# Side-chain swaps in a minibinder against a putative pre-16S rRNA nuclease

The target is a putative pre-16S rRNA nuclease from Lachnospira eligens. Its site combines a helical surface, bearing both nonpolar and charged side chains, with a neighbouring strand and loop.

Target sequence: MRIIGLDVGTKTVGVALSDPLGITAQPFETITRKENNKLRRTYARIEQIISEYDVTEIVVGYPKNMDDTIGERAKACEEFAAALERRTGLPVTLWDERLTTVEADEVLEECGMRRENRKTVIDQLAAVFILRGYMESKQK

Starting minibinder, 68 residues: SRELRKEILLNVFLIAAKEIARIDPEYQDERKMKESLAEGTFEELKDKLSPEALEELKNYYEEAKRRR

Backbone model:
Amino acid sequence: MRIIGLDVGTKTVGVALSDPLGITAQPFETITRKENNKLRRTYARIEQIISEYDVTEIVVGYPKNMDDTIGERAKACEEFAAALERRTGLPVTLWDERLTTVEADEVLEECGMRRENRKTVIDQLAAVFILRGYMESKQK
Amino acid sequence: SRELRKEILLNVFLIAAKEIARIDPEYQDERKMKESLAEGTFEELKDKLSPEALEELKNYYEEAKRRR
């Protein structure tokens, strides 16, 4: 029984999976959308991962503006989450983990990683941090 | 920030390792291929991390390996 964490961008979705014991959040994949405004293949890939790894719960990042207002990115994430819930029948939680990807980008730059190599790494890291934050919030 | 840096570097390693294992079926044998996969992963990261970061990551990897 695993939880899937998703960082939904305009062109990519970063994917993280919990381990079977629910202790760690692990990077899994970056799904790249080949055509703008077409999410069918993206949803299909997520559904394939859900089936293959026995995922029972979905967490989607919820990127509010820094002033807590709801922008277009957050609304797109709401729509993505609603579509996933409809397609999978699984519970979907929106989780706000705004600041960690900025810090990750700064660290990767300090570690010498070129910008072209950072995008897919950051997408998966963002998903890891979203999933980890959610998992930690459920622990007592 | 040191703990965040360690976490980020270990995740960079995991991401690279999963990609290598995905594209090369010979890395599908979990027990026999762990050290070979780790070596291949560090070789892949040589061109993507500074030498200092790569050495730092190797130390984190060895530390994590000893805890198992």

Every structure and every effect on binding described here is predicted by computation, not measured. Each design is made from, and compared with, the best sequence so far, called the current lead. Swaps always refer to binder positions.

Design 1. L9W and A53L enlarge two binder residues, in helices 1 and 3, that both rest against target Cys111. The design ranks far worse than the starting sequence, which remains the current lead. No reliable pose emerges. There may be too little room around Cys111 for the added bulk, although neither swap is tested alone.

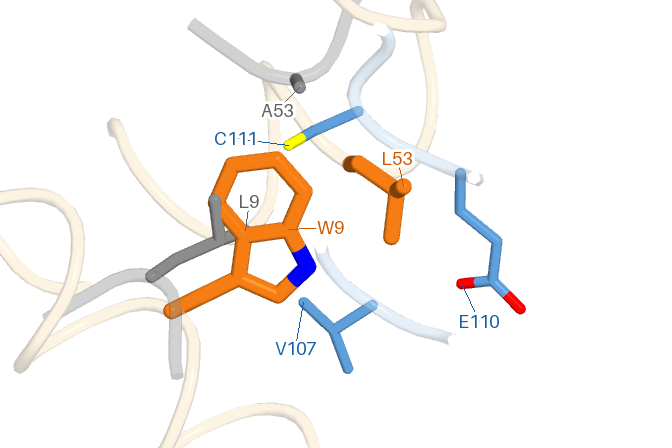
L9W and A53L near target Val107, Glu110 and Cys111, with old side chains in gray, new ones in orange and target residues in blue. Here and below, any dashes link polar atoms that lie close in one sampled model; a bond that most other predictions lack is treated as absent in the text.

Design 2. L10F in helix 1 and A38Q in helix 2 change residues that make no consistent contact with the target. This variant is a much poorer predicted binder and cannot be placed with confidence. The contacts do not explain the loss; a disturbance of the binder's own fold is one possibility.

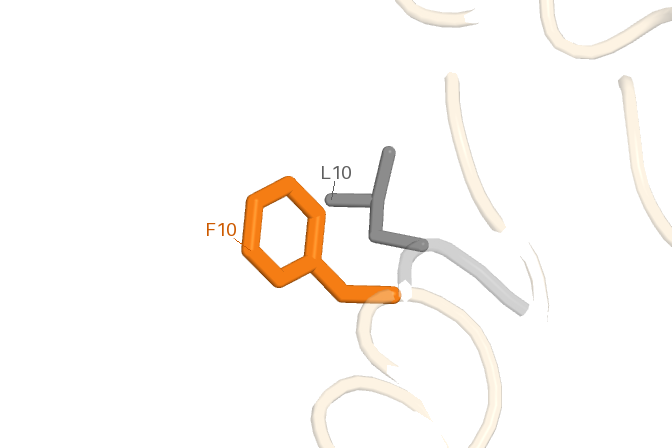
L10F, with no target residue near enough to draw.

Design 3. E7W and V12F put aromatic rings on helix 1. Binder Glu7 lies against target Phe129 and forms a salt bridge with Arg132, while binder Val12 only grazes target Leu108, Met113 and Val121. The pair underperforms badly in silico, leaving the pose uncertain. Loss of the charge pair, crowding by the rings, or both could be responsible.

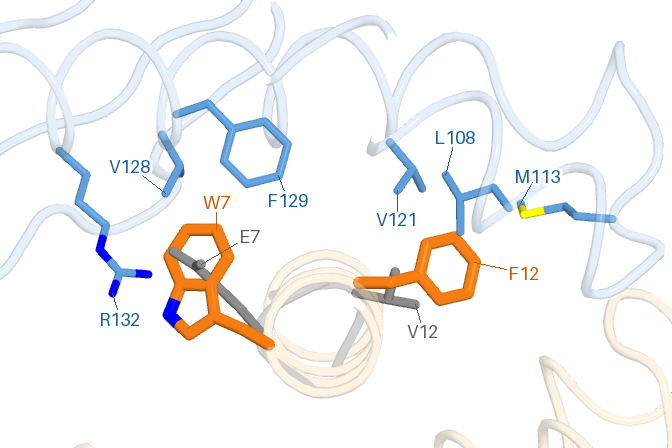
E7W and V12F with target Leu108, Met113, Val121, Phe129 and Arg132.

Design 4. S50F replaces a loop serine that hydrogen-bonds to the backbone of target Cys111, partly through its own backbone. It ranks worse, and no dependable complex is obtained. Phenylalanine has no hydroxyl, and its ring may keep the loop from approaching closely enough for backbone pairing.

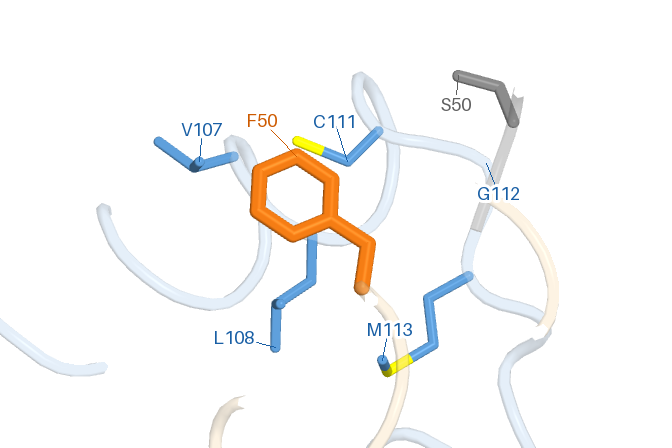
S50F, overlaid on the earlier pose, near target Cys111, Gly112 and Met113.

Design 5. E7T and I8S shorten two helix 1 side chains: the glutamate that meets target Phe129 and Arg132, and the isoleucine seated on target Ala104, Val107 and Leu108. The result is a far poorer predicted binder with no trustworthy pose. Giving up a salt bridge and a hydrophobic contact together probably leaves this part of the helix little to hold it in place.

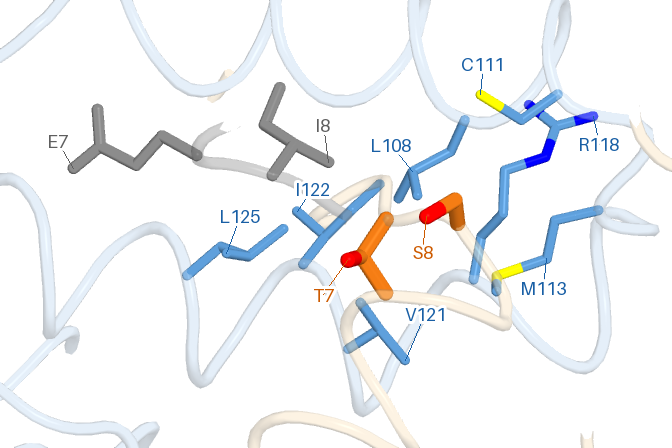
E7T and I8S, overlaid on the earlier pose, with target Leu108, Met113, Val121 and Leu125.

Design 6. L4N places an amide near the start of helix 1, where leucine leans on target Glu103. This single swap ranks far worse, and the binder's position becomes unclear. Because the two side chains are broadly similar in shape, the likely cost is leucine's nonpolar surface or its greater tendency to form a helix.

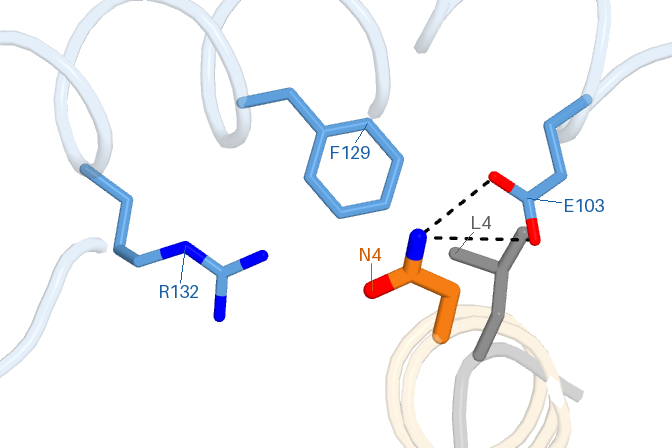
L4N beside target Glu103, Phe129 and Arg132.

Design 7. K18N changes a helix 1 lysine lying across target Pro27 and Phe28, and E44L changes a helix 2 glutamate with no regular target partner. The design outperforms the starting sequence in silico and becomes the current lead. Binder Asn18 hydrogen-bonds to the backbone of target Pro27, while Leu44 on the binder still has no lasting contact. A short amide plausibly suits the strand backbone, but either swap could supply the gain.

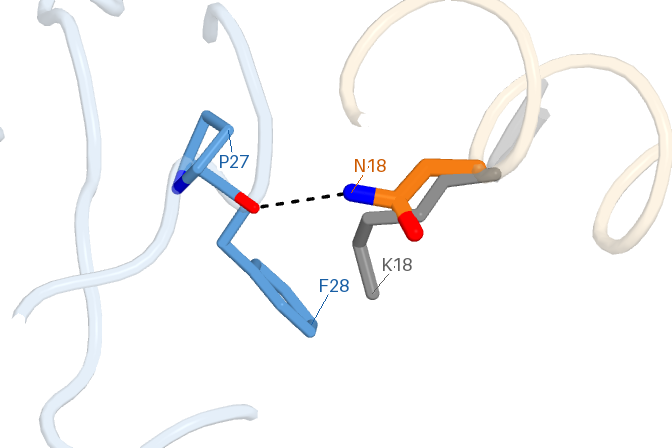
K18N beside target Pro27 and Phe28.

Design 8. G40K adds a side chain in helix 2, where glycine makes no sustained target contact. The variant is a better predicted binder, and the swap is carried forward. The lysine has no steady partner at this stage either, so contacts offer no explanation. Replacing a flexible glycine may stabilize the helix.

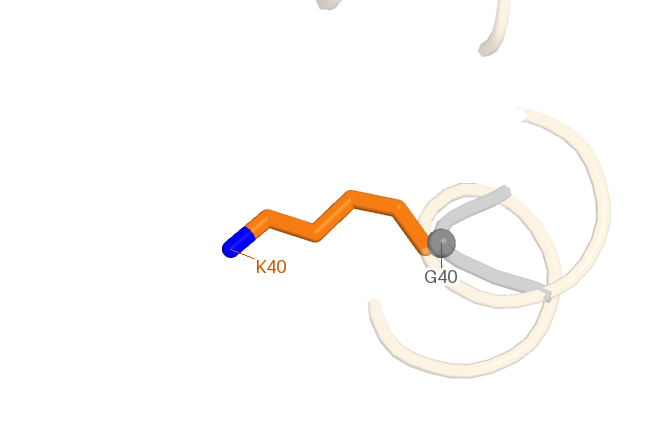
G40K, with no target residue within drawing range.

Design 9. R5E and L9I alter helix 1 residues that touch target Val107 and Cys111, respectively. Together they rank worse than the current lead. Both contacts survive, but binder Glu5 now sits close to target Glu110. Repulsion between these carboxylates is a reasonable explanation, though the different branching of isoleucine may also matter.

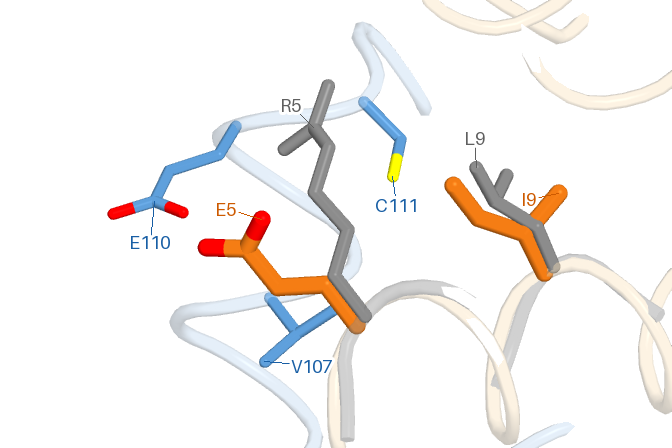
R5E and L9I near target Val107, Glu110 and Cys111.

Design 10. I8W and N11W introduce two tryptophans into helix 1. In the current lead, Ile8 nestles among target Ala104, Val107, Leu108 and Leu125, and binder Asn11 also meets Leu125. The design underperforms by a wide margin in silico and yields no credible pose. Two indole rings one turn apart probably exceed the space against the target's helices.

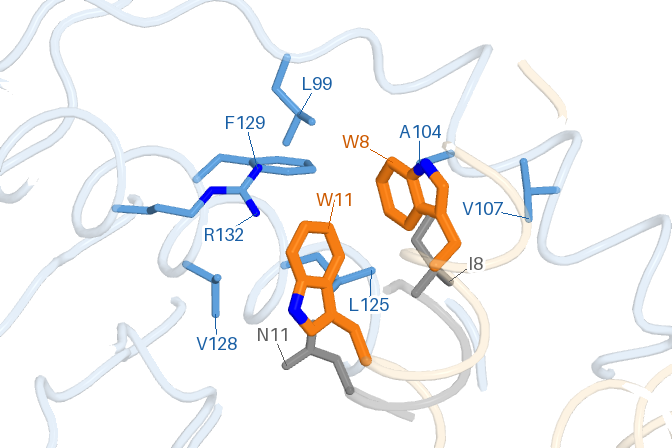
I8W and N11W with target Ala104, Val107, Leu125 and Phe129.

Design 11. N18D puts a charge on the residue bonded to the backbone of target Pro27, and L49F enlarges a loop leucine that brushes target Cys111, Gly112 and Met113. This is a poorer predicted binder. Binder Phe49 settles against target Cys111 and Met113, but Asp18 loses its hold on the strand, and the contacts of binder Ile8, Val12 and Ile15 rearrange. The added loop packing apparently fails to offset the missing hydrogen bond or the adjustment along helix 1.

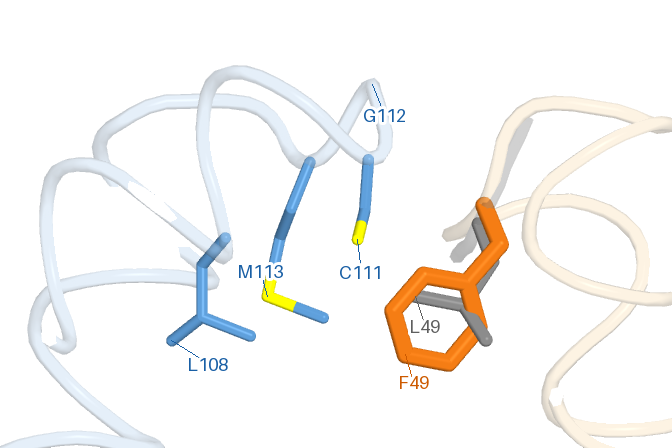
L49F near target Leu108, Cys111, Gly112 and Met113.

Design 12. R5K exchanges one basic residue for another beside target Val107, while I8R replaces the isoleucine contacting target Ala104, Val107, Leu108 and Leu125. The variant ranks far worse, with no convincing placement on the target. Burying a long, charged arginine in that nonpolar patch seems the likelier cause, although the swaps are not separated.

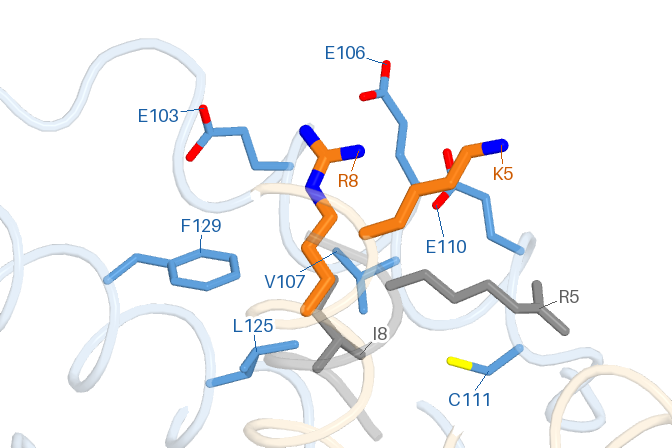
R5K and I8R with target Glu103, Val107, Glu110 and Leu125.

Design 13. N18D is now paired with K48H in helix 2. The old residues hydrogen-bond to the target's Pro27 backbone and to its Asn117, respectively. In silico, the design underperforms the current lead. Both bonds disappear: binder Asp18 merely skims target Phe28, and binder His48 simply rests on target Asn117. Binder Glu7 gains packing against target Arg132. Both aspartate designs lose the Pro27 bond, plausibly because a carboxylate cannot donate a hydrogen to a backbone carbonyl.

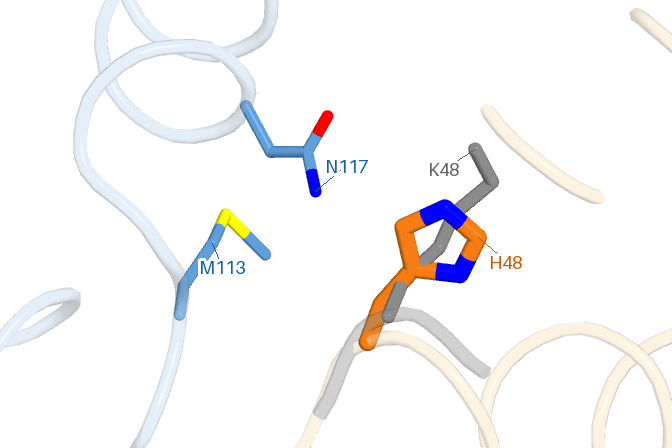
K48H near target Met113 and Asn117.

Design 14. K34M and K48Y replace two helix 2 lysines, the first without a stable target contact and the second hydrogen-bonded to target Asn117. The design ranks better and takes over as the current lead. Binder Met34 lightly touches target Met113 and Val121, binder Tyr48 has no persistent partner, and the pose shifts. Binder Ile8 trades target Leu108 for Glu103, binder Leu9 moves from target Cys111 to Val107, binder Val12 gains target Leu108, and binder Asn11 draws back from target Leu125. The benefit may come from this reseating more than from either new side chain's own contacts.

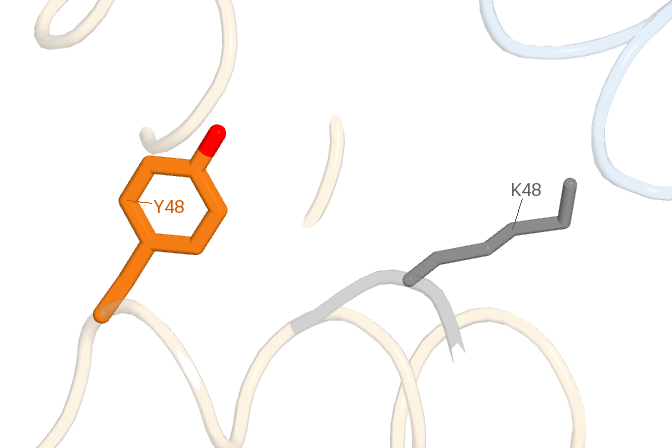
K48Y, with the earlier binder overlaid on the variant's pose and no target residue near enough to draw.

Design 15. L14M substitutes methionine for a helix 1 leucine that sits on target Pro27. The two sequences rank about equally, so leucine stays. Methionine keeps the contact, and binder Asn11 regains its packing with target Leu125. The proline ring appears to accept either nonpolar partner.

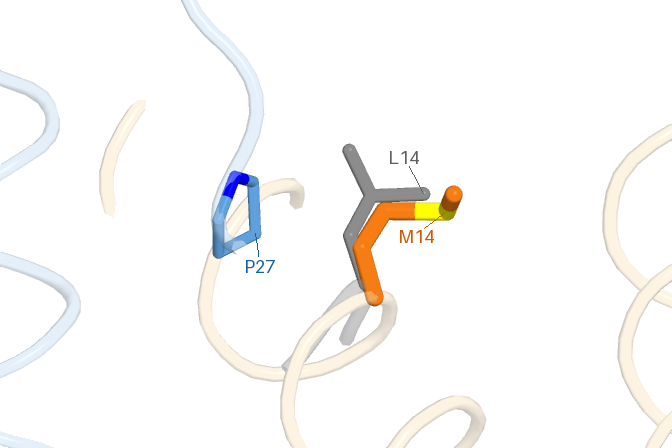
L14M beside target Pro27.

Design 16. E7D shortens the acid paired with target Arg132, and N11F replaces an asparagine in glancing contact with target Ala25, Pro27, Leu125 and Val128. Predicted binding is essentially unchanged, and neither swap is kept. Binder Asp7 preserves the salt bridge, while Phe11 fits against target Leu125, Val128, Phe129 and Arg132. The extra packing brings no net benefit, perhaps because the shorter acid or the bulkier ring carries an offsetting cost.

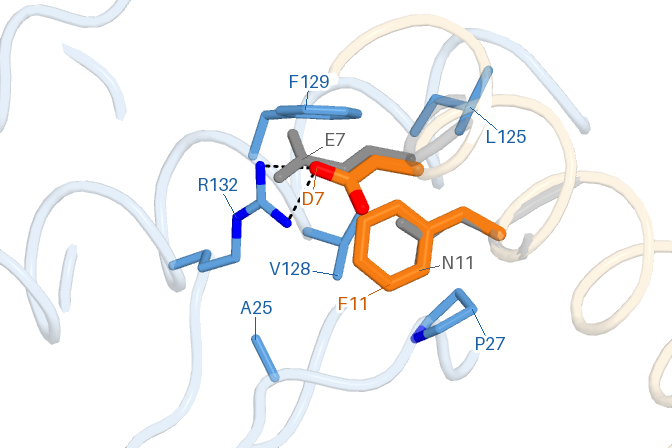
E7D and N11F with target Leu125, Val128, Phe129 and Arg132.

Design 17. R22K changes a helix 1 arginine that hydrogen-bonds to the backbone of target Phe28 and lies along Glu29 in a salt bridge. L37Y changes a helix 2 leucine touching target Cys111 and Met113. The combination is a poorer predicted binder. Binder Lys22 keeps only the backbone bond. Binder Tyr37 meets target Gly112, Met113 and Asn117, with hydrogen bonds to Asn117 and the Arg114 backbone. Elsewhere on the binder, Thr41 gains a contact, but Val12, Glu19 and Met33 each lose one. These losses and the missing salt bridge may outweigh the tyrosine's new bonds.

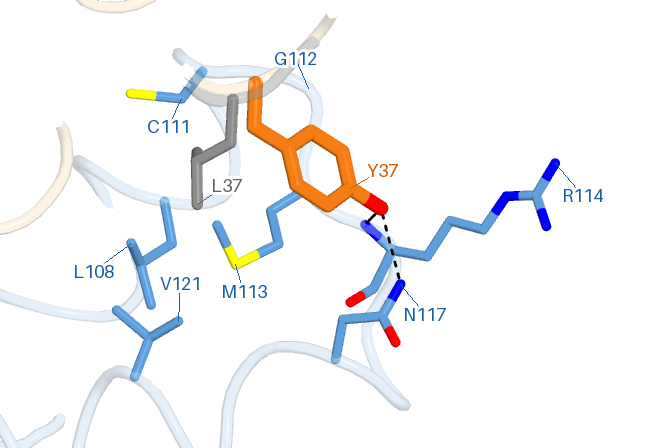
L37Y near target Cys111, Gly112, Met113, Arg114 and Asn117.

Design 18. E7H replaces the partner of target Arg132, and L9E replaces the leucine now resting on target Val107. The design ranks far worse, and its pose cannot be assigned reliably. Histidine lacks the negative charge for the salt bridge, and glutamate suits a valine surface poorly, so either swap could contribute.

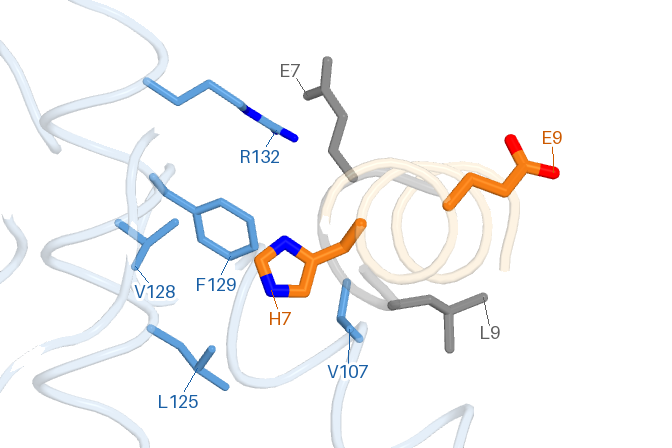
E7H and L9E with target Val107, Phe129 and Arg132.

The best overall is design 14, which carries K18N, K34M, G40K, E44L and K48Y. It is a far better predicted binder than the starting sequence, and its interface is modelled with confidence.

Final sequence: SRELRKEILLNVFLIAANEIARIDPEYQDERKMMESLAEKTFELLKDYLSPEALEELKNYYEEAKRRR

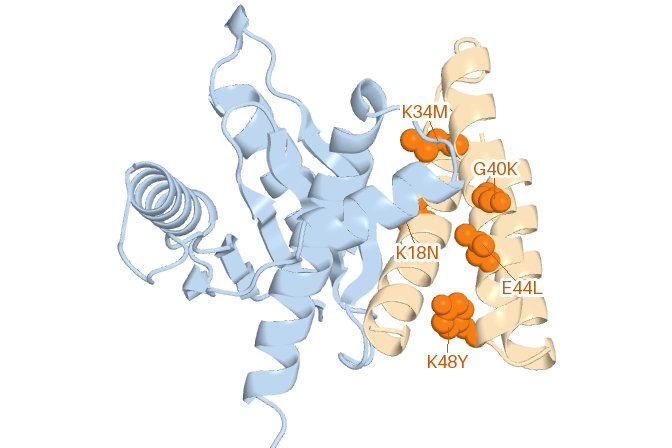
The final complex, with the target in pale blue, the binder in pale orange and side chains that differ from the start as orange spheres.

The predictions favor a binder whose helix 1 presents medium-sized nonpolar side chains to this target. Binder Leu4, Ile8, Leu9, Val12 and Ile15 cover the helical surface that includes target Glu103, Ala104, Val107, Leu108, Val121, Leu125 and Phe129. Leucine or methionine at position 14 serves for target Pro27. Helix 2 adds a second line of contact, with binder Met33, Leu37, Lys40 and Leu44 against target Glu110, Cys111, Met113 and Asn117. Every improvement includes a swap at a helix 2 position that had no steady target contact, so such positions merit attention.

Around this core, the favored polar groups match specific partners: an acid at position 7 for target Arg132, arginines at 5 and 22 for target Glu110 and Glu29, glutamate at 19 for target Gln124, and a neutral amide at 18 for the target's Pro27 backbone.

The predictions disfavor asparagine at position 4 and phenylalanine in place of the loop serine at 50. On the less direct evidence of paired swaps, they also disfavor polar, charged or very large residues at 8, acids at 5, 9 or 18, and tryptophan along the contact face of helix 1. Aromatic rings at 11, 37 or 49 add contacts, yet none of the designs carrying them improves predicted binding.